Biochemist: The target is a DUF7662 domain-containing protein from Bacillales.

Target sequence: MRGEKYLQLQQFLKSNGSECITLSFGNIEMILGFKLPDSAYKYSAWWSNNIGSHTQAHSWVDAGYKTQSIQLGNQVIFKKDIIR

Starting minibinder: QISKAKRILKLLKEVFKIVGEAPVSENLQSFLFKRVEKSKNAKKIYEHWAEVLERIAKKKKSKRALAALKEVKRLLKEQ

The two are predicted to dock like this:
Amino acid sequence: MRGEKYLQLQQFLKSNGSECITLSFGNIEMILGFKLPDSAYKYSAWWSNNIGSHTQAHSWVDAGYKTQSIQLGNQVIFKKDIIR
Amino acid sequence: QISKAKRILKLLKEVFKIVGEAPVSENLQSFLFKRVEKSKNAKKIYEHWAEVLERIAKKKKSKRALAALKEVKRLLKEQ
């Protein structure tokens, strides 16, 4: 329930609806209204789809997406998750 | 006051067009501007966007975007 911090990303992904969405880190930060934490820039694990240990993952998993490709400091590719 | 806010928004929209990426940036632009319309602290949002867009504009070496962002920053500093 403390995932409200990243809710704007969830709302964007839901409203976009495309099969594959590429967002730069700058795009994500403009969506969120704050800078991503250093962990998001340093560790691909921050972008893990495991919502149990990574509460930020709710913002894309609950929108029906998974992170498919992570270029730290540059961009993230979100892919629609057919199973979810 | 209102004139300044409209000028800032216009400049930011122009920067989005200059540094925007392909189709996603069009959807992104629409989403972001709806958020400002509903916000009670548009200045804080604009300051954050200007900071992000400046990094992108420098990476893309866009003199036009950097000039527009310089004006945005000037307008945001006025009392």

Structural biologist: Every verdict on binding comes from a predicted interface, so structures and outcomes alike are computed, not measured.

Biochemist: What do the binder replacements V24L and N27A do in the first trial?

Structural biologist: They are predicted to be tolerated, without gain, so the starting design remains our template, the best so far. Binder V24 only grazes target F12, T22 and L23, and leucine finds no lasting contact. Binder position 27 brushes target F12 and N16 as either asparagine or alanine.

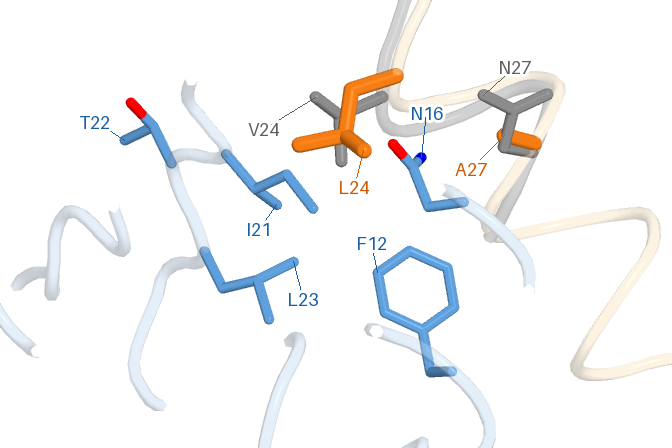
V24L and N27A near target F12, N16, T22 and L23, with old side chains gray, new ones orange and target residues blue. Each close-up shows one of several predicted models, with close polar atoms joined by dashes; a bond that most other predictions lack is treated as absent in the text.

Biochemist: And L28D?

Structural biologist: It ranks far lower. Binder L28, in helix 2, nestles against target F12, N27 and I31, whereas the aspartate variant has no reliable placement. Burying a charge on that largely hydrophobic patch is probably costly.

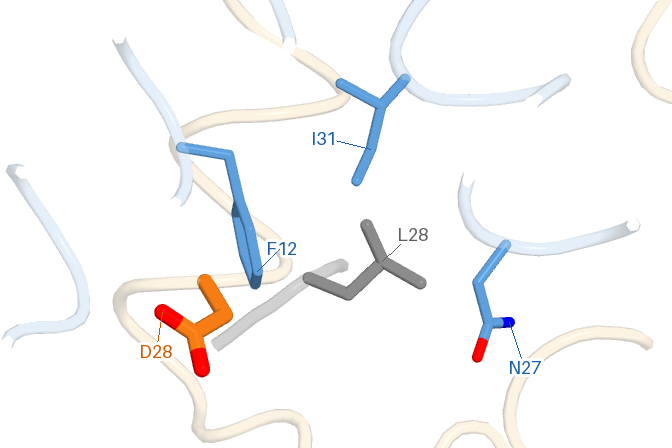
L28D laid onto the template's pose, beside target F12, N27 and I31.

Biochemist: What about L9E?

Structural biologist: This ranks higher and becomes the template. Neither side chain at this helix 1 position keeps contact with the target, so the contacts don't explain the gain.

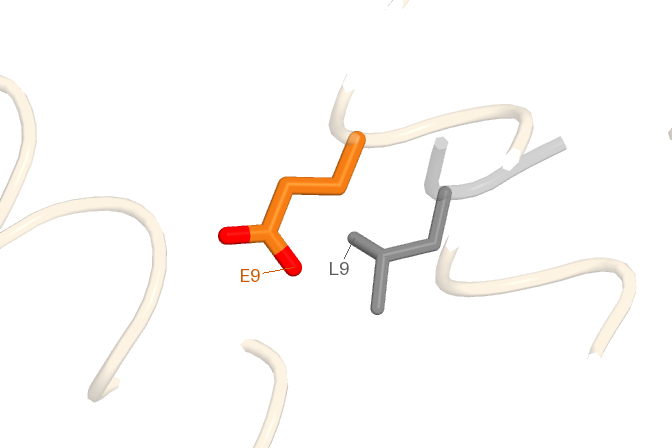
L9E, with no target residue close enough to draw.

Biochemist: How do W49Y and I56E fare?

Structural biologist: The pair is predicted to be advantageous, and both helix 3 replacements are carried forward. Tyrosine still rests on target M30, though tryptophan's hydrogen bond to that residue's backbone is gone. Binder position 56 skims target G26 before and after. The contacts show no obvious benefit, and neither replacement can be credited alone.

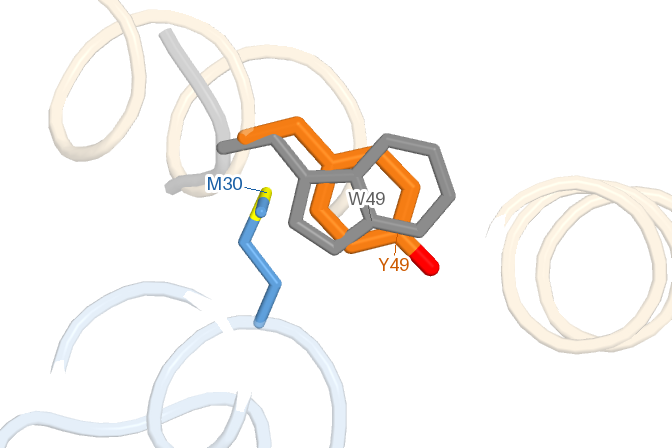
W49Y beside target M30.

Biochemist: What happens with L28F and Y49L?

Structural biologist: The design ranks far below the template and cannot be placed with confidence. Phenylalanine may crowd the spot where binder L28 meets target F12, N27 and I31, or leucine may cover target M30 less well than tyrosine does.

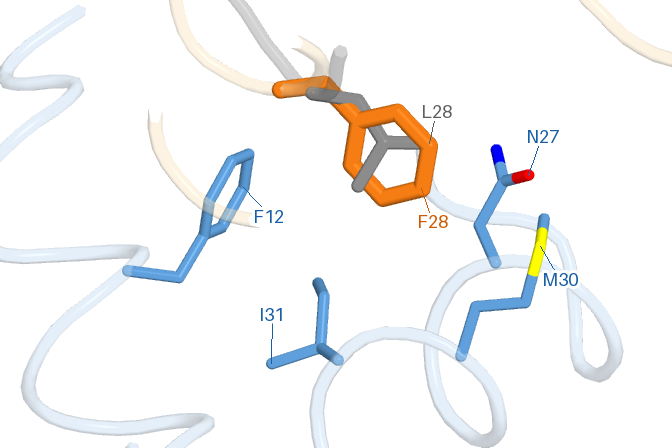
L28F among target F12, N27, M30 and I31.

Biochemist: And R55W with K59W?

Structural biologist: They are predicted to be very damaging. In helix 3, binder R55 forms a salt bridge with target E29, while binder K59 just reaches target G73. Neither tryptophan holds a contact, and losing the charge pair plausibly contributes to the drop.

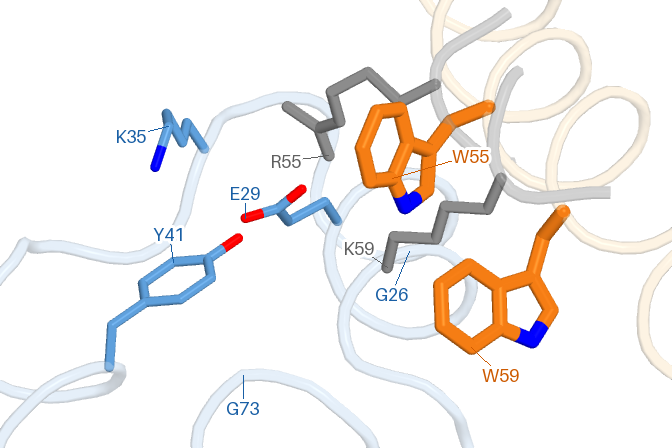
R55W and K59W with target G26, E29, K35, Y41 and G73.

Biochemist: How about L28F with R35V?

Structural biologist: That ranks far lower, with no trustworthy pose. Binder R35, in helix 2, donates hydrogen bonds to the backbone of target M30, I31 and L32, which valine's side chain cannot do. Both trials containing L28F fare badly, casting suspicion on a ring in leucine's place, but neither isolates it.

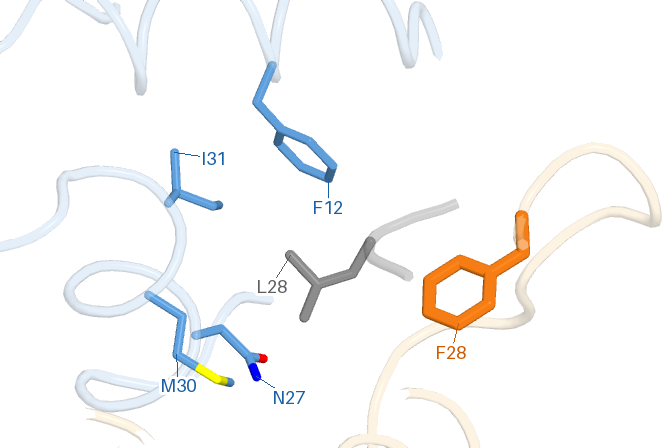
L28F laid onto the template's pose, near target F12, N27, M30 and I31.

Biochemist: What comes of F16L and F31L?

Structural biologist: Heavy damage is predicted. Binder F16, in helix 1, presses on target M30, which leucine hardly reaches. Binder F31, in helix 2, spans target Q8, Q11, F12 and I31, and leucine keeps only F12 of these. Binder R35 also loses its hydrogen bond to target L32. The rings seem to supply reach that leucine lacks.

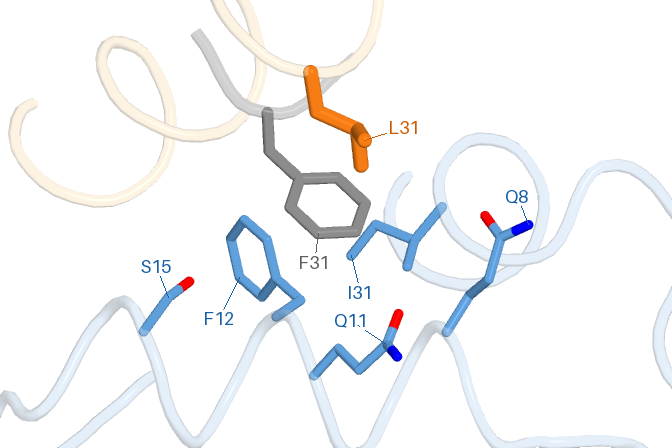
F31L with target Q8, Q11, F12 and I31.

Biochemist: And V52K with L53F?

Structural biologist: These rank much lower. In helix 3, binder V52 sits against target G26 and M30, and binder L53 against that same methionine. Neither larger replacement keeps a contact, and the pose shifts. Binder F16 leaves target M30 and binder H48 loses contacts, while binder I45 moves onto target E29 and M30. The original fit probably leaves little spare room.

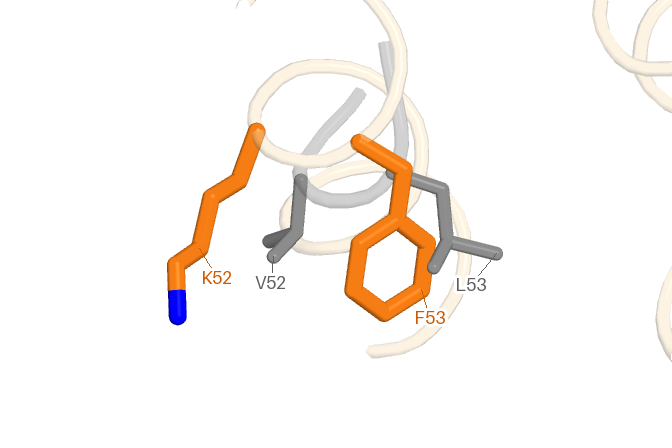
V52K and L53F with the old binder laid onto the new pose, and no target residue close enough to draw.

Biochemist: What do H48N and R55Q give?

Structural biologist: A design that ranks lower. Binder H48, in helix 3, hydrogen-bonds to the backbone of target E29 and lies against target E29, G33 and F34. Asparagine retains only the glycine contact. Neutral binder Q55 also gives up the salt bridge to target E29, so either loss could matter.

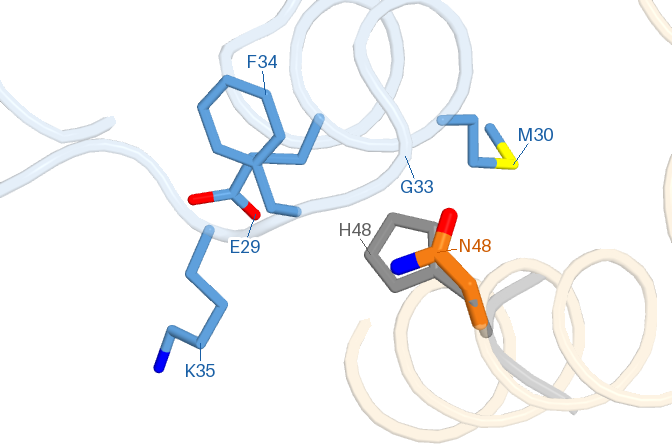
H48N beside target E29, G33 and F34.

Biochemist: And N27S with H48T?

Structural biologist: The combination is predicted to be damaging. Serine turns a glancing contact into a hydrogen bond with target N16, and binder R35 picks up target Q8. Threonine keeps target G33 and F34 but loses histidine's packing and hydrogen bond at target E29, which may outweigh those additions.

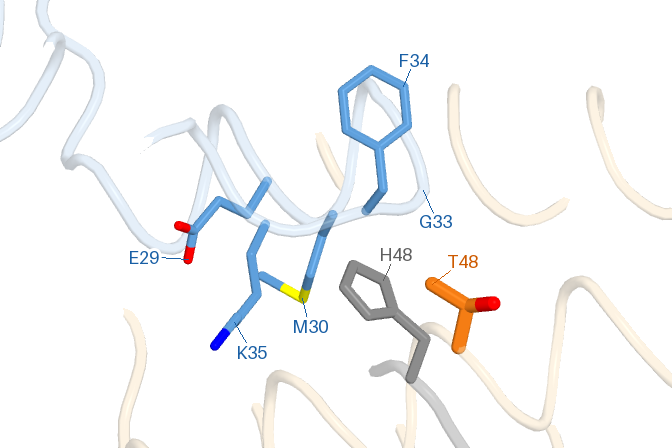
H48T beside target E29, G33 and F34.

Biochemist: Where do V24F and E56K land?

Structural biologist: They rank below the template. The light contacts of binder loop position 24 move from target T22 and L23 to target N16, S18 and C20. Lysine hydrogen-bonds to target S24, where glutamate merely skims target G26. These contacts leave the decline unexplained.

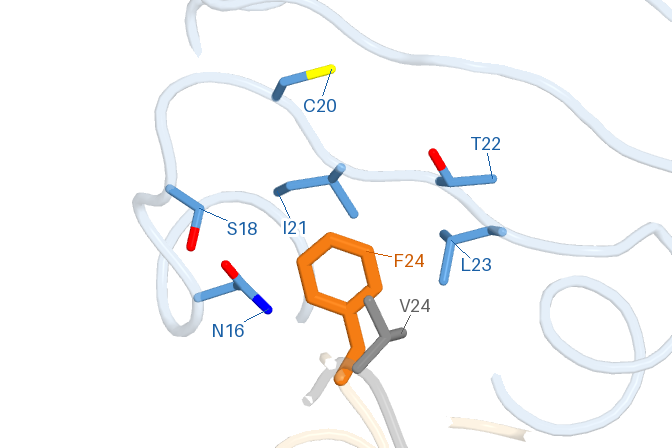
V24F near target N16, S18, C20, T22 and L23.

Biochemist: What about F31W and V52K?

Structural biologist: Together they rank far lower. Tryptophan keeps target Q8, F12 and I31 but misses target Q11. Lysine stays on target M30, leaves target G26 and forms a salt bridge with target E29, while binder R55 loses its own. The new charge pair thus appears to displace an existing one.

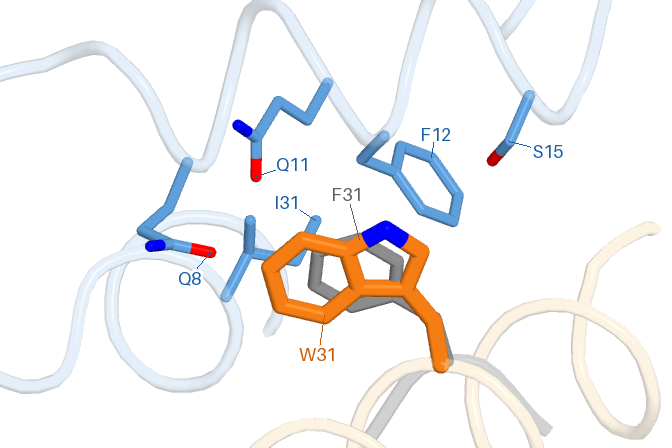
F31W with target Q8, Q11, F12 and I31.

Biochemist: How does the trial of V52H and L53V turn out?

Structural biologist: It is predicted to be severely damaging. Both positions still meet target M30, and histidine even adds a hydrogen bond to the backbone of target G26 and packing against target E29. The contacts don't account for this, though histidine's bulk or valine's poorer suitability for a helix might.

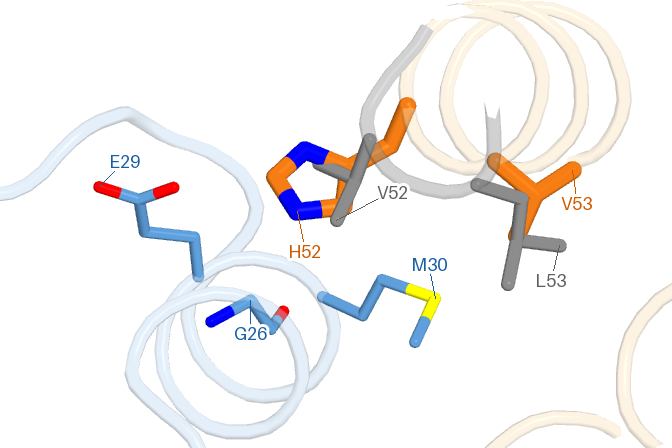
V52H and L53V with target G26, E29 and M30.

Biochemist: And F16Y with F31A?

Structural biologist: The ranking falls steeply, and no dependable pose emerges. Alanine removes the ring covering target Q8, Q11, F12 and I31, while tyrosine adds a polar hydroxyl to the ring that meets target M30. Either could be responsible.

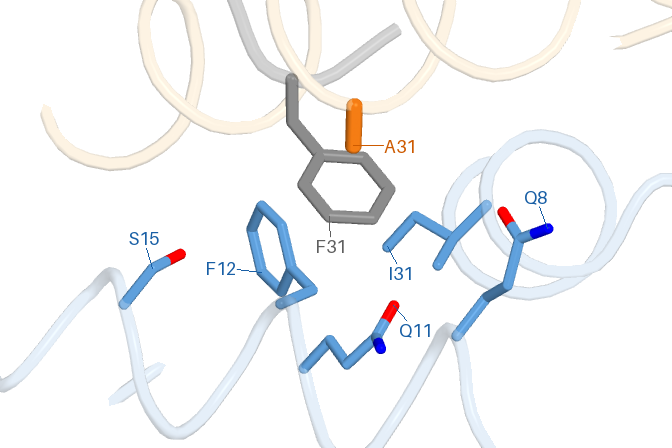
F31A with target Q8, Q11, F12 and I31.

Biochemist: What does E37H do?

Structural biologist: It ranks about level, so the template stays. Neither glutamate nor histidine at this helix 2 position steadily engages the target, which fits the lack of change.

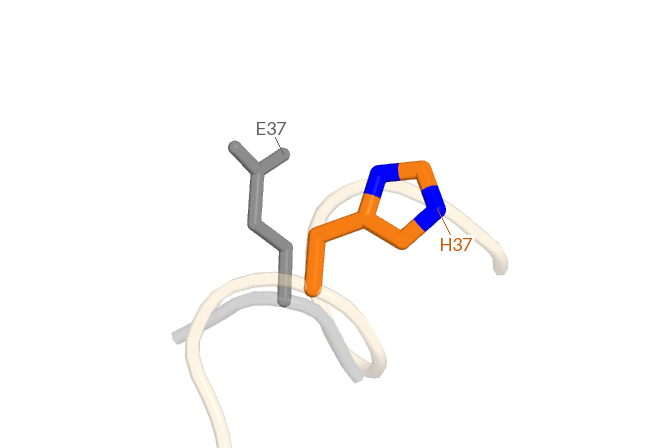
E37H, with no target residue close enough to draw.

Biochemist: And G20N with N27A?

Structural biologist: The pair ranks higher and joins the template. Binder G20, in helix 1, has no lasting contact, whereas asparagine hydrogen-bonds to target N27. The binder's own position 27 still brushes target F12 and N16. Binder R35 gains packing against target I31 but loses its bond to target L32, and binder F31 leaves target Q8. The new hydrogen bond is a plausible cause, but G20N is never tried alone.

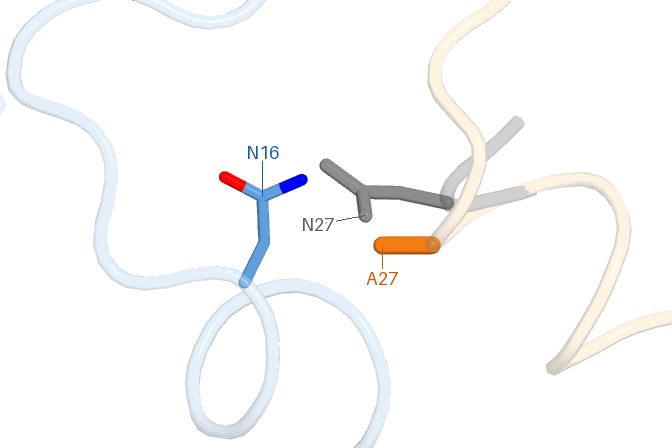
N27A beside target N16.

Biochemist: Which design is best overall?

Structural biologist: The one carrying L9E, G20N, N27A, W49Y and I56E. It ranks far higher than the start, and its interface is predicted with confidence.

Its sequence: QISKAKRIEKLLKEVFKIVNEAPVSEALQSFLFKRVEKSKNAKKIYEHYAEVLEREAKKKKSKRALAALKEVKRLLKEQ

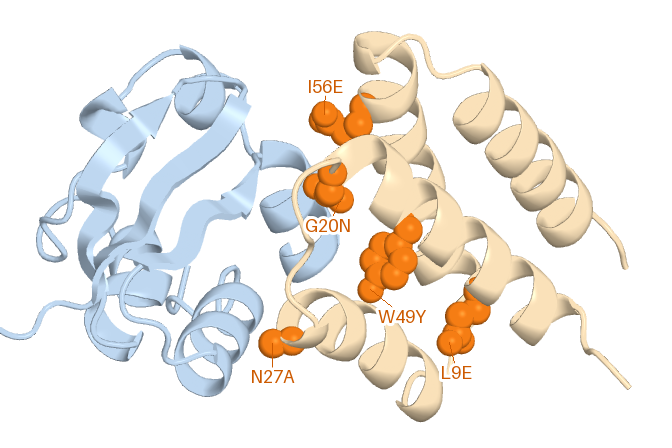
The final complex, with the target pale blue, the binder pale orange and side chains that differ from the start as orange spheres.

Biochemist: So what does this target want from a binder?

Structural biologist: The predictions favor a close hydrophobic fit around target M30, supplied by binder F16, L32, Y49, V52 and L53, with binder L28 and F31 covering target F12 and I31. On the binder, that suggests keeping phenylalanine at 16 and 31, leucine at 28 and 53, an aromatic ring at 49 and compact valine at 52.

Around this core, they favor binder R35 and H48 hydrogen-bonding to the target's backbone, positive binder R55 pairing with target E29, and possibly the amide of binder N20 reaching target N27.

They disfavor aspartate at binder position 28 and designs that enlarge 52, resize 31 or replace R35, H48 or R55, although the evidence beyond L28D comes from paired replacements. An added hydrogen bond or salt bridge is no guarantee of a higher rank, particularly when existing contacts are given up for it.